Student: What is the target?

Tutor: It is a Pedobacter protein containing a resolvase/invertase-type recombinase catalytic domain. The site combines a largely hydrophobic patch of strands with neighbouring helices and loops.

Student: The target sequence is: MKEEKFAFGYMRVDNVHDDSVVNEKLKQLKDHCDIHKIEMPMIFAENKAVSGNFTGNAWKDLEMTLAHAEGRVQSIIVNDRDSLTKDMGVYLLKERELKEKYGVTIDIADGKSLKIDHSKGISIN

The starting nanobody is: EVQLVESGGGVVQPGGSLRLSCVASRIAVSSHSMAWYRQTPGNQRDWLATILSNGILIYADSVKGRFTVSRDNAKNTVYLQMNSLRPEDTALYYCRDGNGDYWGQGTLVTVSS

Predicted starting complex, target first:
């Protein structure tokens, strides 16, 4: 049933070396992964002072790693779309590029939780 | 604060081998992704290899087949085994905690004929 695919996390935070700020945003990504049964073995983080629009060094490291992951990455998990870009056109072009080039989608961790009924699978309330 | 300490660098002839070590503190290497990079003067750091927290290994094409990453959870250490070394492998080698963007101070590898 399970495939051997996983996700990468990407987040922009006020200070990558401030554990409380990093952990707050990271919890949102991990909660999303737990709800959807996604394994996320790597996270790329950078300071908000770096311009978005997929131009930061952590984003570039993410793409370099994707290029060598041999199709094993299913998605990139982010806290919100603004973490990537405020320009919808730039977002849609990059989303298409990621899908075509790497087979990767972008998942937005919107903070919603699903209740999992352990008796017979997943229910949505 | 996370600390990463690289060691094992040195001088070696072309074709030789070295094993680098990265000892971590305040994180468990078994639960973090860890990566190796290298840097030559005047250039950006080059990514070489990553061991993901789930144990999966990803290598850059330039080192695939020559370099191997492993970890020893009991010693909280990540290793980079470098074989068939070439003069262009001369660089300062860094390990990195990919989950928290922490870097070590680096260990120098010199490959000279």
């Amino acid at each position: 049933m399970k495939e051997e695919k996983f996700a990468f996390g990407y987040m922009r935070v006020d200070n990558v070396h401030d554990d409380s700020v990093v952990n707050e945003k990271l919890k949102q990504l991990k909660d999303h992964c737990d709800i959807h049964k996604i394994e996320m073995p790597m996270i790329f983080a950078e300071n908000k002072a770096v311009s978005g629009n997929f131009t930061g060094n952590a984003w570039k490291d993410l793409e370099m790693t994707l290029a060598h992951a041999e199709g094993r990455v299913q998605s990139i998990i982010v806290n919100d779309r603004d973490s990537l870009t405020k320009d919808m056109g730039v977002y849609l072009l990059k989303e298409r590029e990621l899908k075509e080039k790497y087979g990767v989608t972008i998942d937005i961790a919107d903070g919603k939780s699903l209740k999992i009924d352990h008796s017979k699978g997943i229910s949505i309330n | 604060e996370v600390q990463l300490v690289e060691s094992g660098g040195g001088v070696v002839q072309p074709g030789g081998s070295l094993r680098l070590s990265c000892v971590a503190s305040r994180i468990a290497v078994s639960s973090h992704s860890m990566a190796w990079y290298r840097q030559t003067p005047g250039n950006q750091r080059d990514w070489l290899a990553t061991i993901l927290s789930n144990g999966i290994l990803i290598y850059a094409d330039s080192v695939k087949g020559r370099f191997t990453v492993s970890r020893d959870n009991a010693k909280n250490t990540v290793y980079l085994q470098m074989n068939s070394l070439r003069p262009e492998d001369t660089a300062l080698y860094y390990c990195r905690d990919g989950n928290g963007d922490y870097w070590g101070q680096g260990t120098l590898v010199t490959v000279s004929s």

How do they meet?

Tutor: All structures and binding effects here are computed, not measured. Numbering is sequential along each chain, rather than by an antibody scheme. The binder's CDR2 covers target F6, F8, P41 and M42, CDR3 reaches target H17, and binder R96 forms a salt bridge with target D61.

Student: What does L52V do in CDR2?

Tutor: It scores below the starting design. Leucine packs against target F6, F8, P41 and M42, while valine leaves no reliable pose. The shorter side chain probably cannot span this hydrophobic patch.

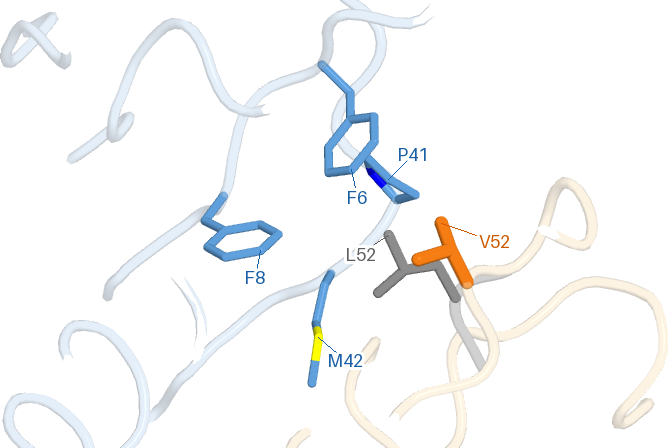
L52V beside target F6, F8, P41 and M42, with the old side chain gray, the new one orange and target residues blue. Only one of the repeated predictions is pictured each time, with dashes for its possible hydrogen bonds; the text goes by what most predictions agree on, which may be fewer bonds.

Student: And I58H, further along CDR2?

Tutor: This variant also falls below the start. Isoleucine rests on H68 and A69 of the target, but with the more polar histidine the placement becomes uncertain.

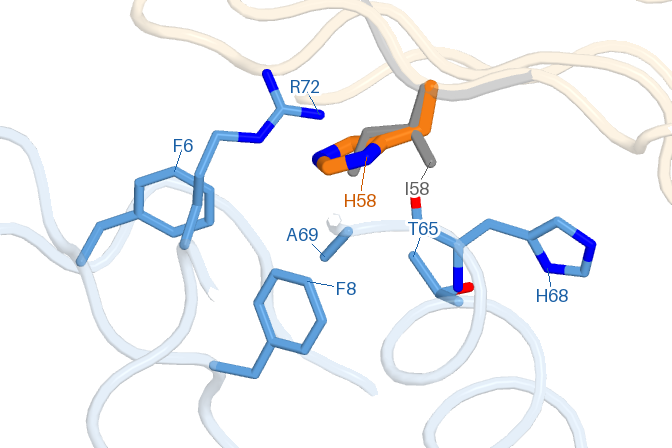
I58H, laid onto the earlier pose, near target T65, H68 and A69.

Student: How about S53M in the same loop?

Tutor: It scores about level, so the start remains the current lead. Serine touches target P41 and hydrogen-bonds to its backbone. Methionine bonds through its own backbone and adds packing on target M42, while binder L52 loses target F8. These shifts may cancel.

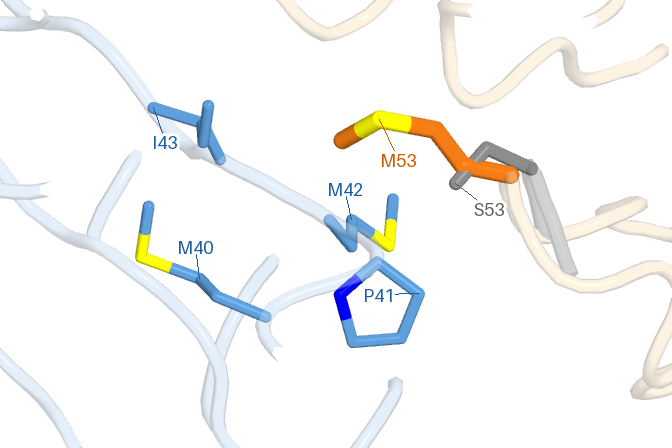
S53M beside target P41 and M42.

Student: What if CDR1's S33D joins L52Y, I56L and Y59F in CDR2?

Tutor: Together they score below the current lead. Binder S33 originally touches target M42, L52 fills the hydrophobic patch, I56 meets target F6, and Y59 grazes target H68. No dependable pose remains, and no single edit can be blamed.

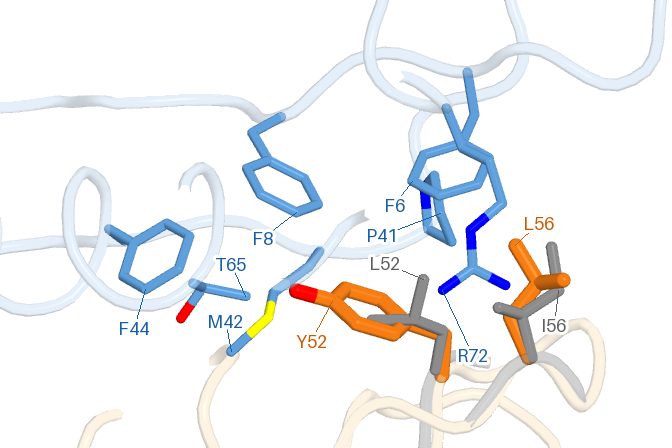
L52Y and I56L, laid onto the earlier pose, near target F6, F8, P41 and M42.

Student: What about I58Y?

Tutor: Tyrosine scores below the current lead. Isoleucine's packing on target H68 and A69 gives way to an uncertain pose, perhaps because a large ring fits poorly here.

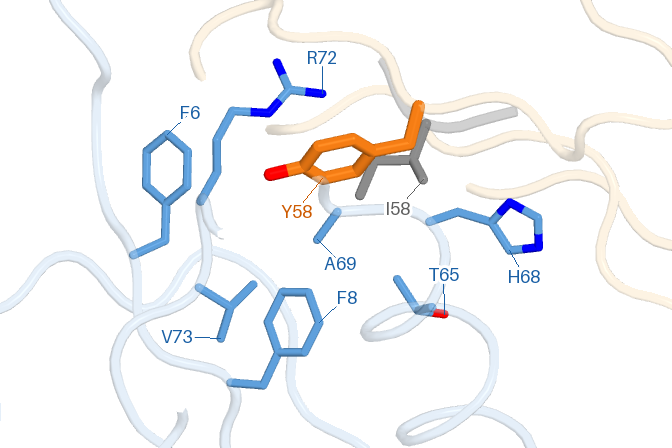
I58Y near target H68, A69 and R72.

Student: And I58T?

Tutor: It too comes in below, without a convincing pose. Threonine branches like isoleucine but is smaller and polar. Taken together, these substitutions suggest the spot beside target H68 prefers a medium-sized aliphatic group.

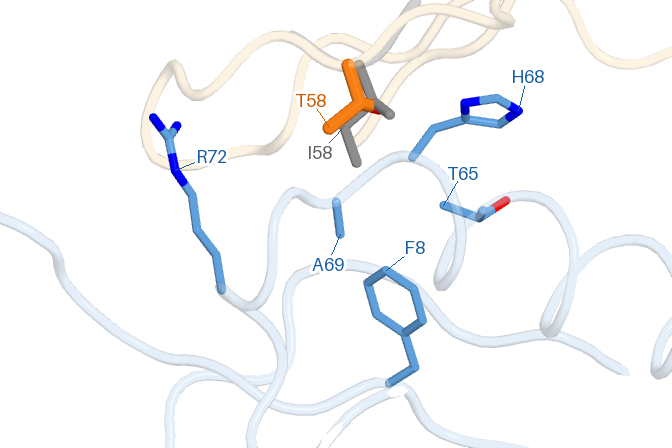
I58T near target T65, H68 and A69.

Student: What happens with G100F in CDR3?

Tutor: It scores above the start and becomes the current lead. Glycine only brushes target V16 and H17, whereas phenylalanine packs against V22 on a target helix. The ring plausibly covers nonpolar surface that glycine leaves exposed.

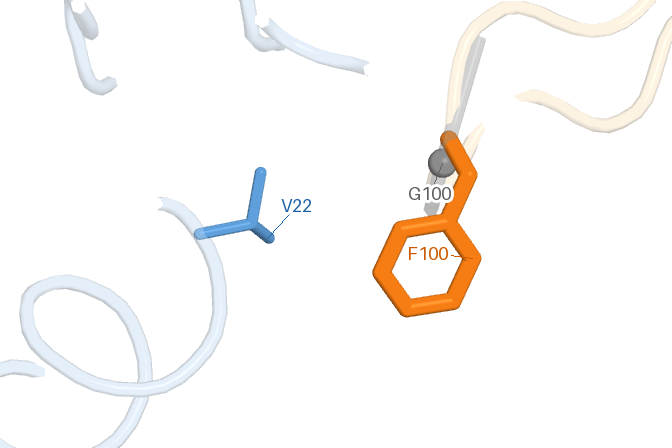
G100F beside target V22.

Student: And N99S next door?

Tutor: That scores above the current lead and is kept. Asparagine lightly touches target P41, M42, I43 and A45, and serine just I43 and A45. Binder S53 gains a bond between its backbone and that of target P41, so the benefit may be indirect.

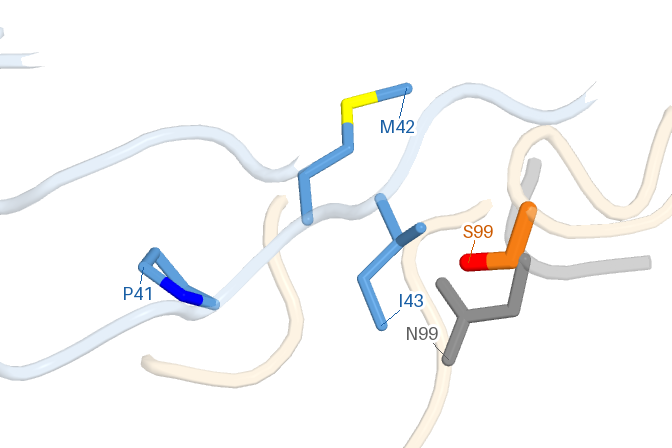
N99S near target P41, M42 and I43.

Student: What does F100T do?

Tutor: The score drops below the current lead. Phenylalanine packs on target V22 and by now makes a backbone hydrogen bond to target H17. Threonine loses both and merely skims V16 and H17, apparently lacking the reach.

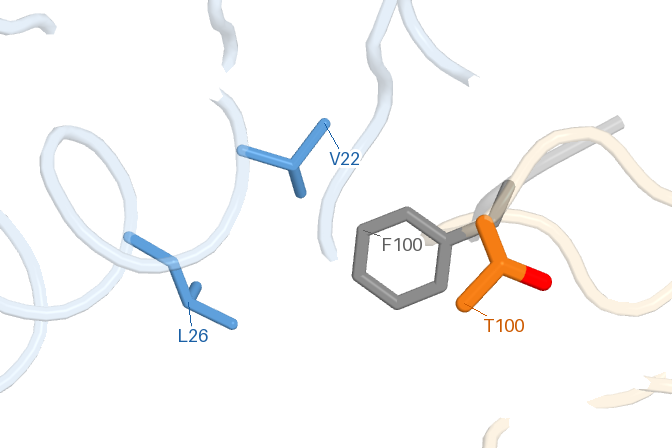
F100T near target V22 and L26.

Student: How does I56W fare in CDR2?

Tutor: It scores below the current lead. Tryptophan keeps isoleucine's contact with target F6 and adds E4 and R72, while binder L52 loses target F8. Touching more residues does not ensure a better fit.

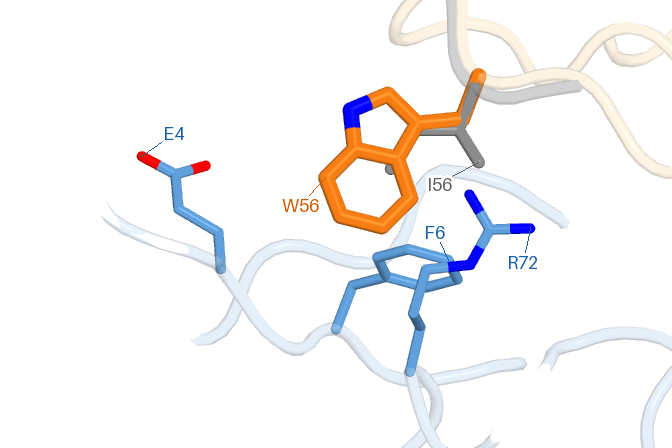
I56W beside target E4, F6 and R72.

Student: What about A28S and H32N in CDR1, with S99N and D101N in CDR3?

Tutor: The set scores roughly even and is not kept. Neither CDR1 position holds a steady contact before or after. Binder N99 again brushes target P41 and M42, N101 adds a faint touch on target A45, and S53 loses its backbone-to-backbone bond. Opposing effects could be hidden here.

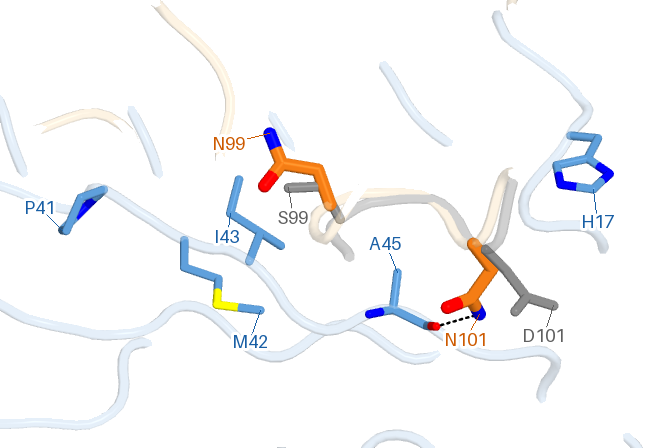
S99N and D101N near target H17, P41, M42, I43 and A45.

Student: And L52I?

Tutor: Isoleucine scores below leucine. It retains target F6 and P41 but loses F8 and M42. Binder S53 also loses its backbone bond to target P41, and N54 lets go of target E39. As with valine, branching close to the backbone seems ill suited to this patch.

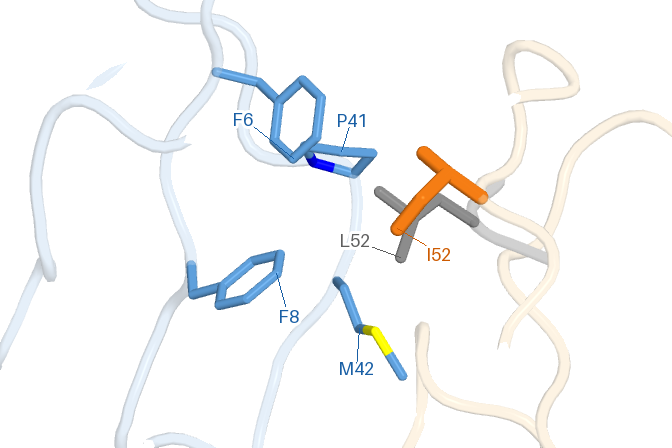
L52I beside target F6, F8, P41 and M42.

Student: What does D101N do alone?

Tutor: It scores above the current lead and replaces it. Aspartate hardly touches target H17, while asparagine packs on target I43 and A45, where a neutral group is probably easier to bury. The pose shifts too: binder Y37, W47 and I56 gain packing on target D61, T65 and R72 respectively, while L52 loses target F8 and S53 its bonds to target P41.

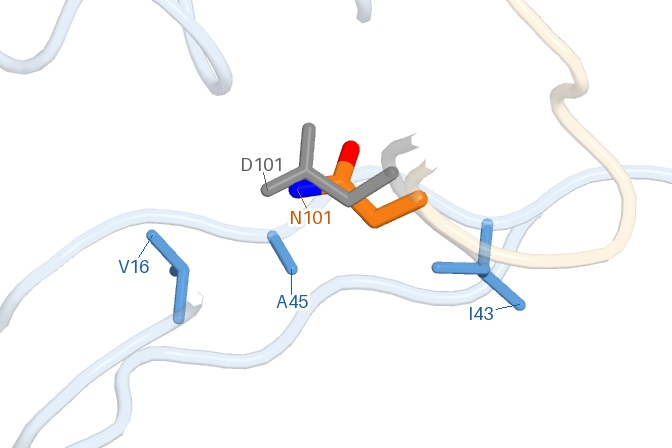
D101N near target V16, I43 and A45, with the old binder laid onto the new pose.

Student: What about A28S, L52M, S53I and G98A together?

Tutor: They score above the current lead, and all are carried forward. Binder position 28 stays out of steady contact. In CDR2, flexible M52 regains target F8, and I53 turns a glancing contact with target P41 into packing and a backbone bond. In CDR3, A98 gives up glycine's backbone bond to target I43 and only grazes M42. The pose moves again, shedding the packing just gained by Y37, W47 and I56, while binder K64 forms a salt bridge with target E70. The credit belongs to the group.

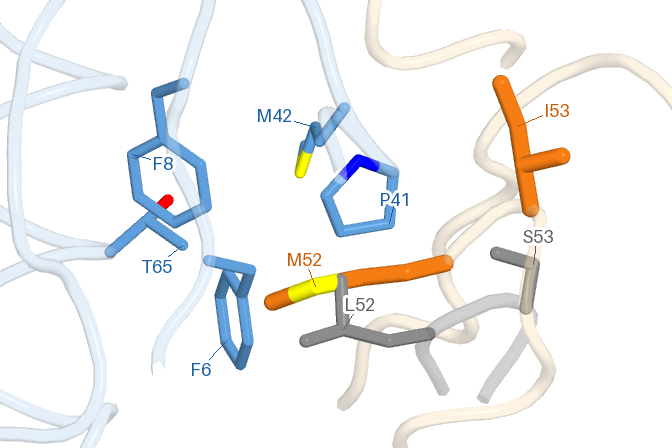
L52M and S53I beside target F6, F8, P41 and M42.

Student: And S99N by itself?

Tutor: It scores far below the current lead. In this pose, serine hydrogen-bonds to the backbone of target I43. Asparagine keeps the packing on I43 and a backbone bond with target A45, but loses that I43 bond. A small hydroxyl seems to suit the strand better than a longer amide.

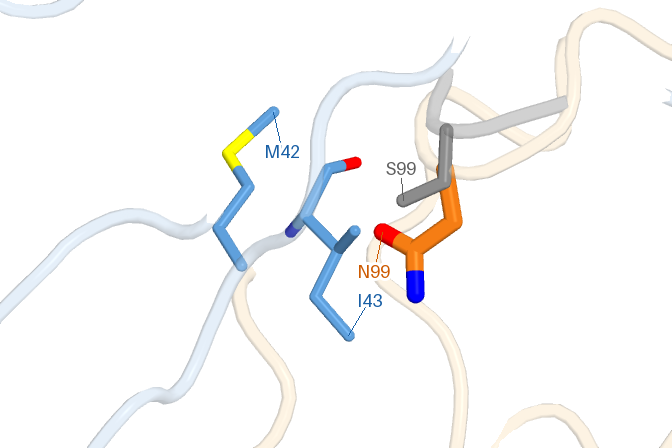
S99N beside target M42 and I43.

Student: How about F100L?

Tutor: Leucine lands below the current lead. Phenylalanine now nestles among target M11, V22, I43 and A45. Leucine preserves the backbone bond to target H17 but none of that packing, suggesting that size and shape matter as well as hydrophobicity.

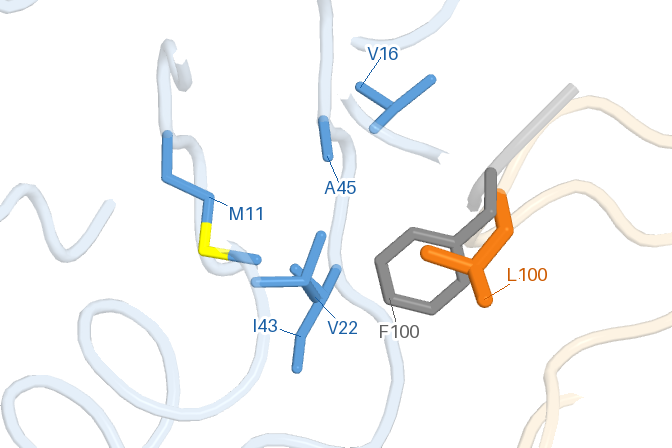
F100L near target M11, V22, I43 and A45.

Student: What does I56W do on the current lead?

Tutor: Here it scores above, and it is kept. Isoleucine packs only on target F6, while tryptophan covers F6, F8, A69, R72 and V73, although binder M52 releases F6. The intervening edits and pose shifts probably let the ring settle between strand and helix, where earlier it lay toward target E4.

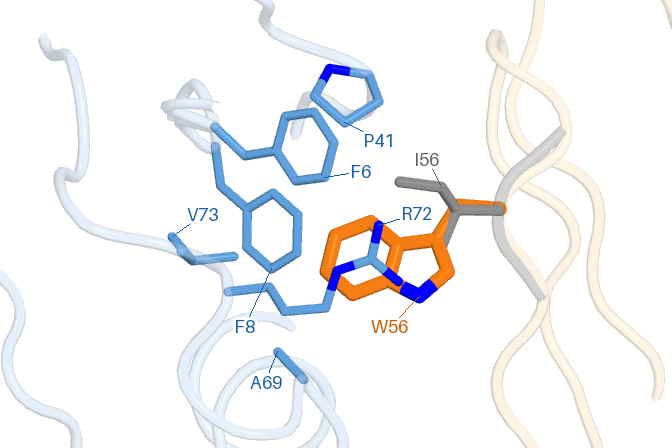
I56W among target F6, F8, A69, R72 and V73.

Student: What about S33V, M52W, W56G and I58N?

Tutor: That variant scores far below the current lead. No trustworthy pose is left. Valine lacks the hydroxyl of binder S33, which bonds to target P41's backbone, and tryptophan may crowd M52's space. Glycine removes W56's broad packing, and asparagine puts a polar group where I58 meets target T65 and H68. Their separate costs are unknown.

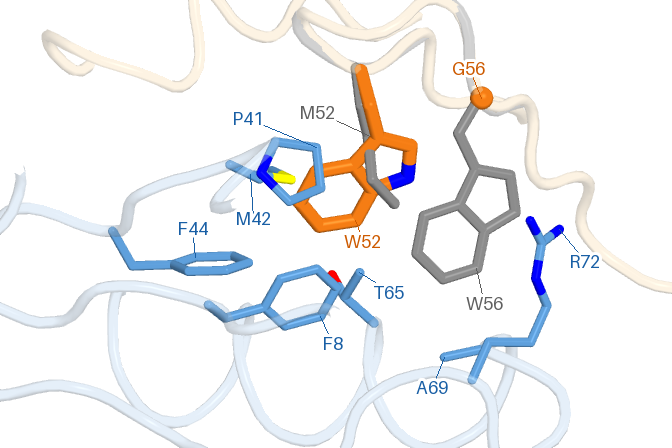
M52W and W56G, laid onto the earlier pose, near target F8, P41, M42, A69 and R72.

Student: And Y102F in CDR3?

Tutor: It scores much the same, so tyrosine stays. Both rings pack on target H17, suggesting the hydroxyl adds little.

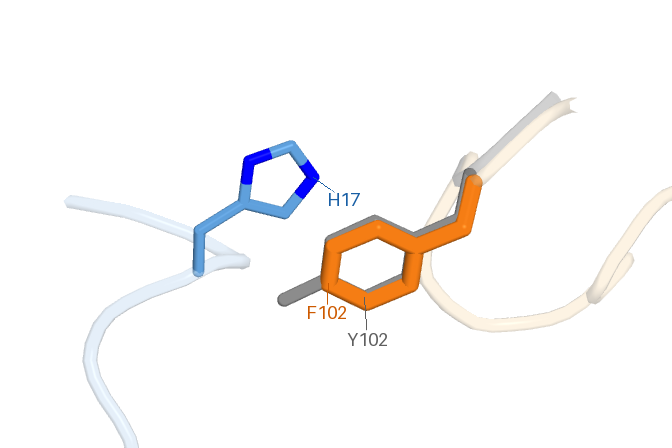
Y102F beside target H17.

Student: Which design is best overall?

Tutor: The one carrying A28S, L52M, S53I, I56W, G98A, N99S, G100F and D101N. It scores far above the start, with a confidently predicted interface.

Its sequence is: EVQLVESGGGVVQPGGSLRLSCVASRISVSSHSMAWYRQTPGNQRDWLATIMINGWLIYADSVKGRFTVSRDNAKNTVYLQMNSLRPEDTALYYCRDASFNYWGQGTLVTVSS

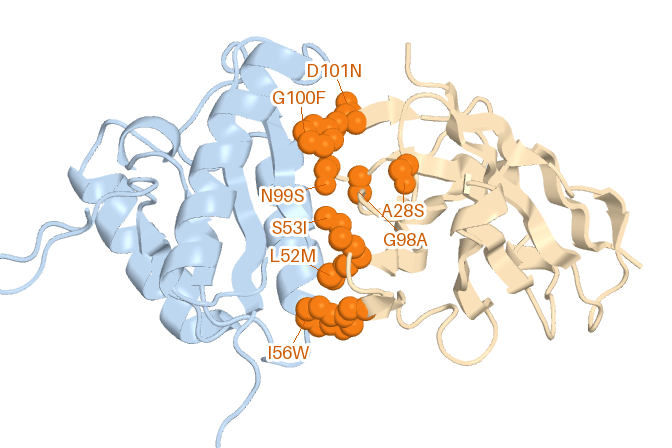
The final complex, with the target pale blue, the binder pale orange and side chains that differ from the start as orange spheres.

Student: So what does this target want from a binder?

Tutor: The predictions favor nonpolar CDR2 side chains: leucine or methionine at 52 over target F8, P41 and M42, isoleucine at 58 against target H68, and tryptophan at 56 when the pose lets it reach target F8, A69 and V73. In CDR3 they favor serine at 99 for bonding to the target strand, phenylalanine at 100 among target M11, V22, I43 and A45, and neutral asparagine at 101. Either ring tried at 102 serves against target H17. Binder N54 and R96 supply polar links to target E39 and D61.

They disfavor valine or isoleucine at 52, polar or bulky replacements at 58, asparagine at 99 and smaller side chains at 100.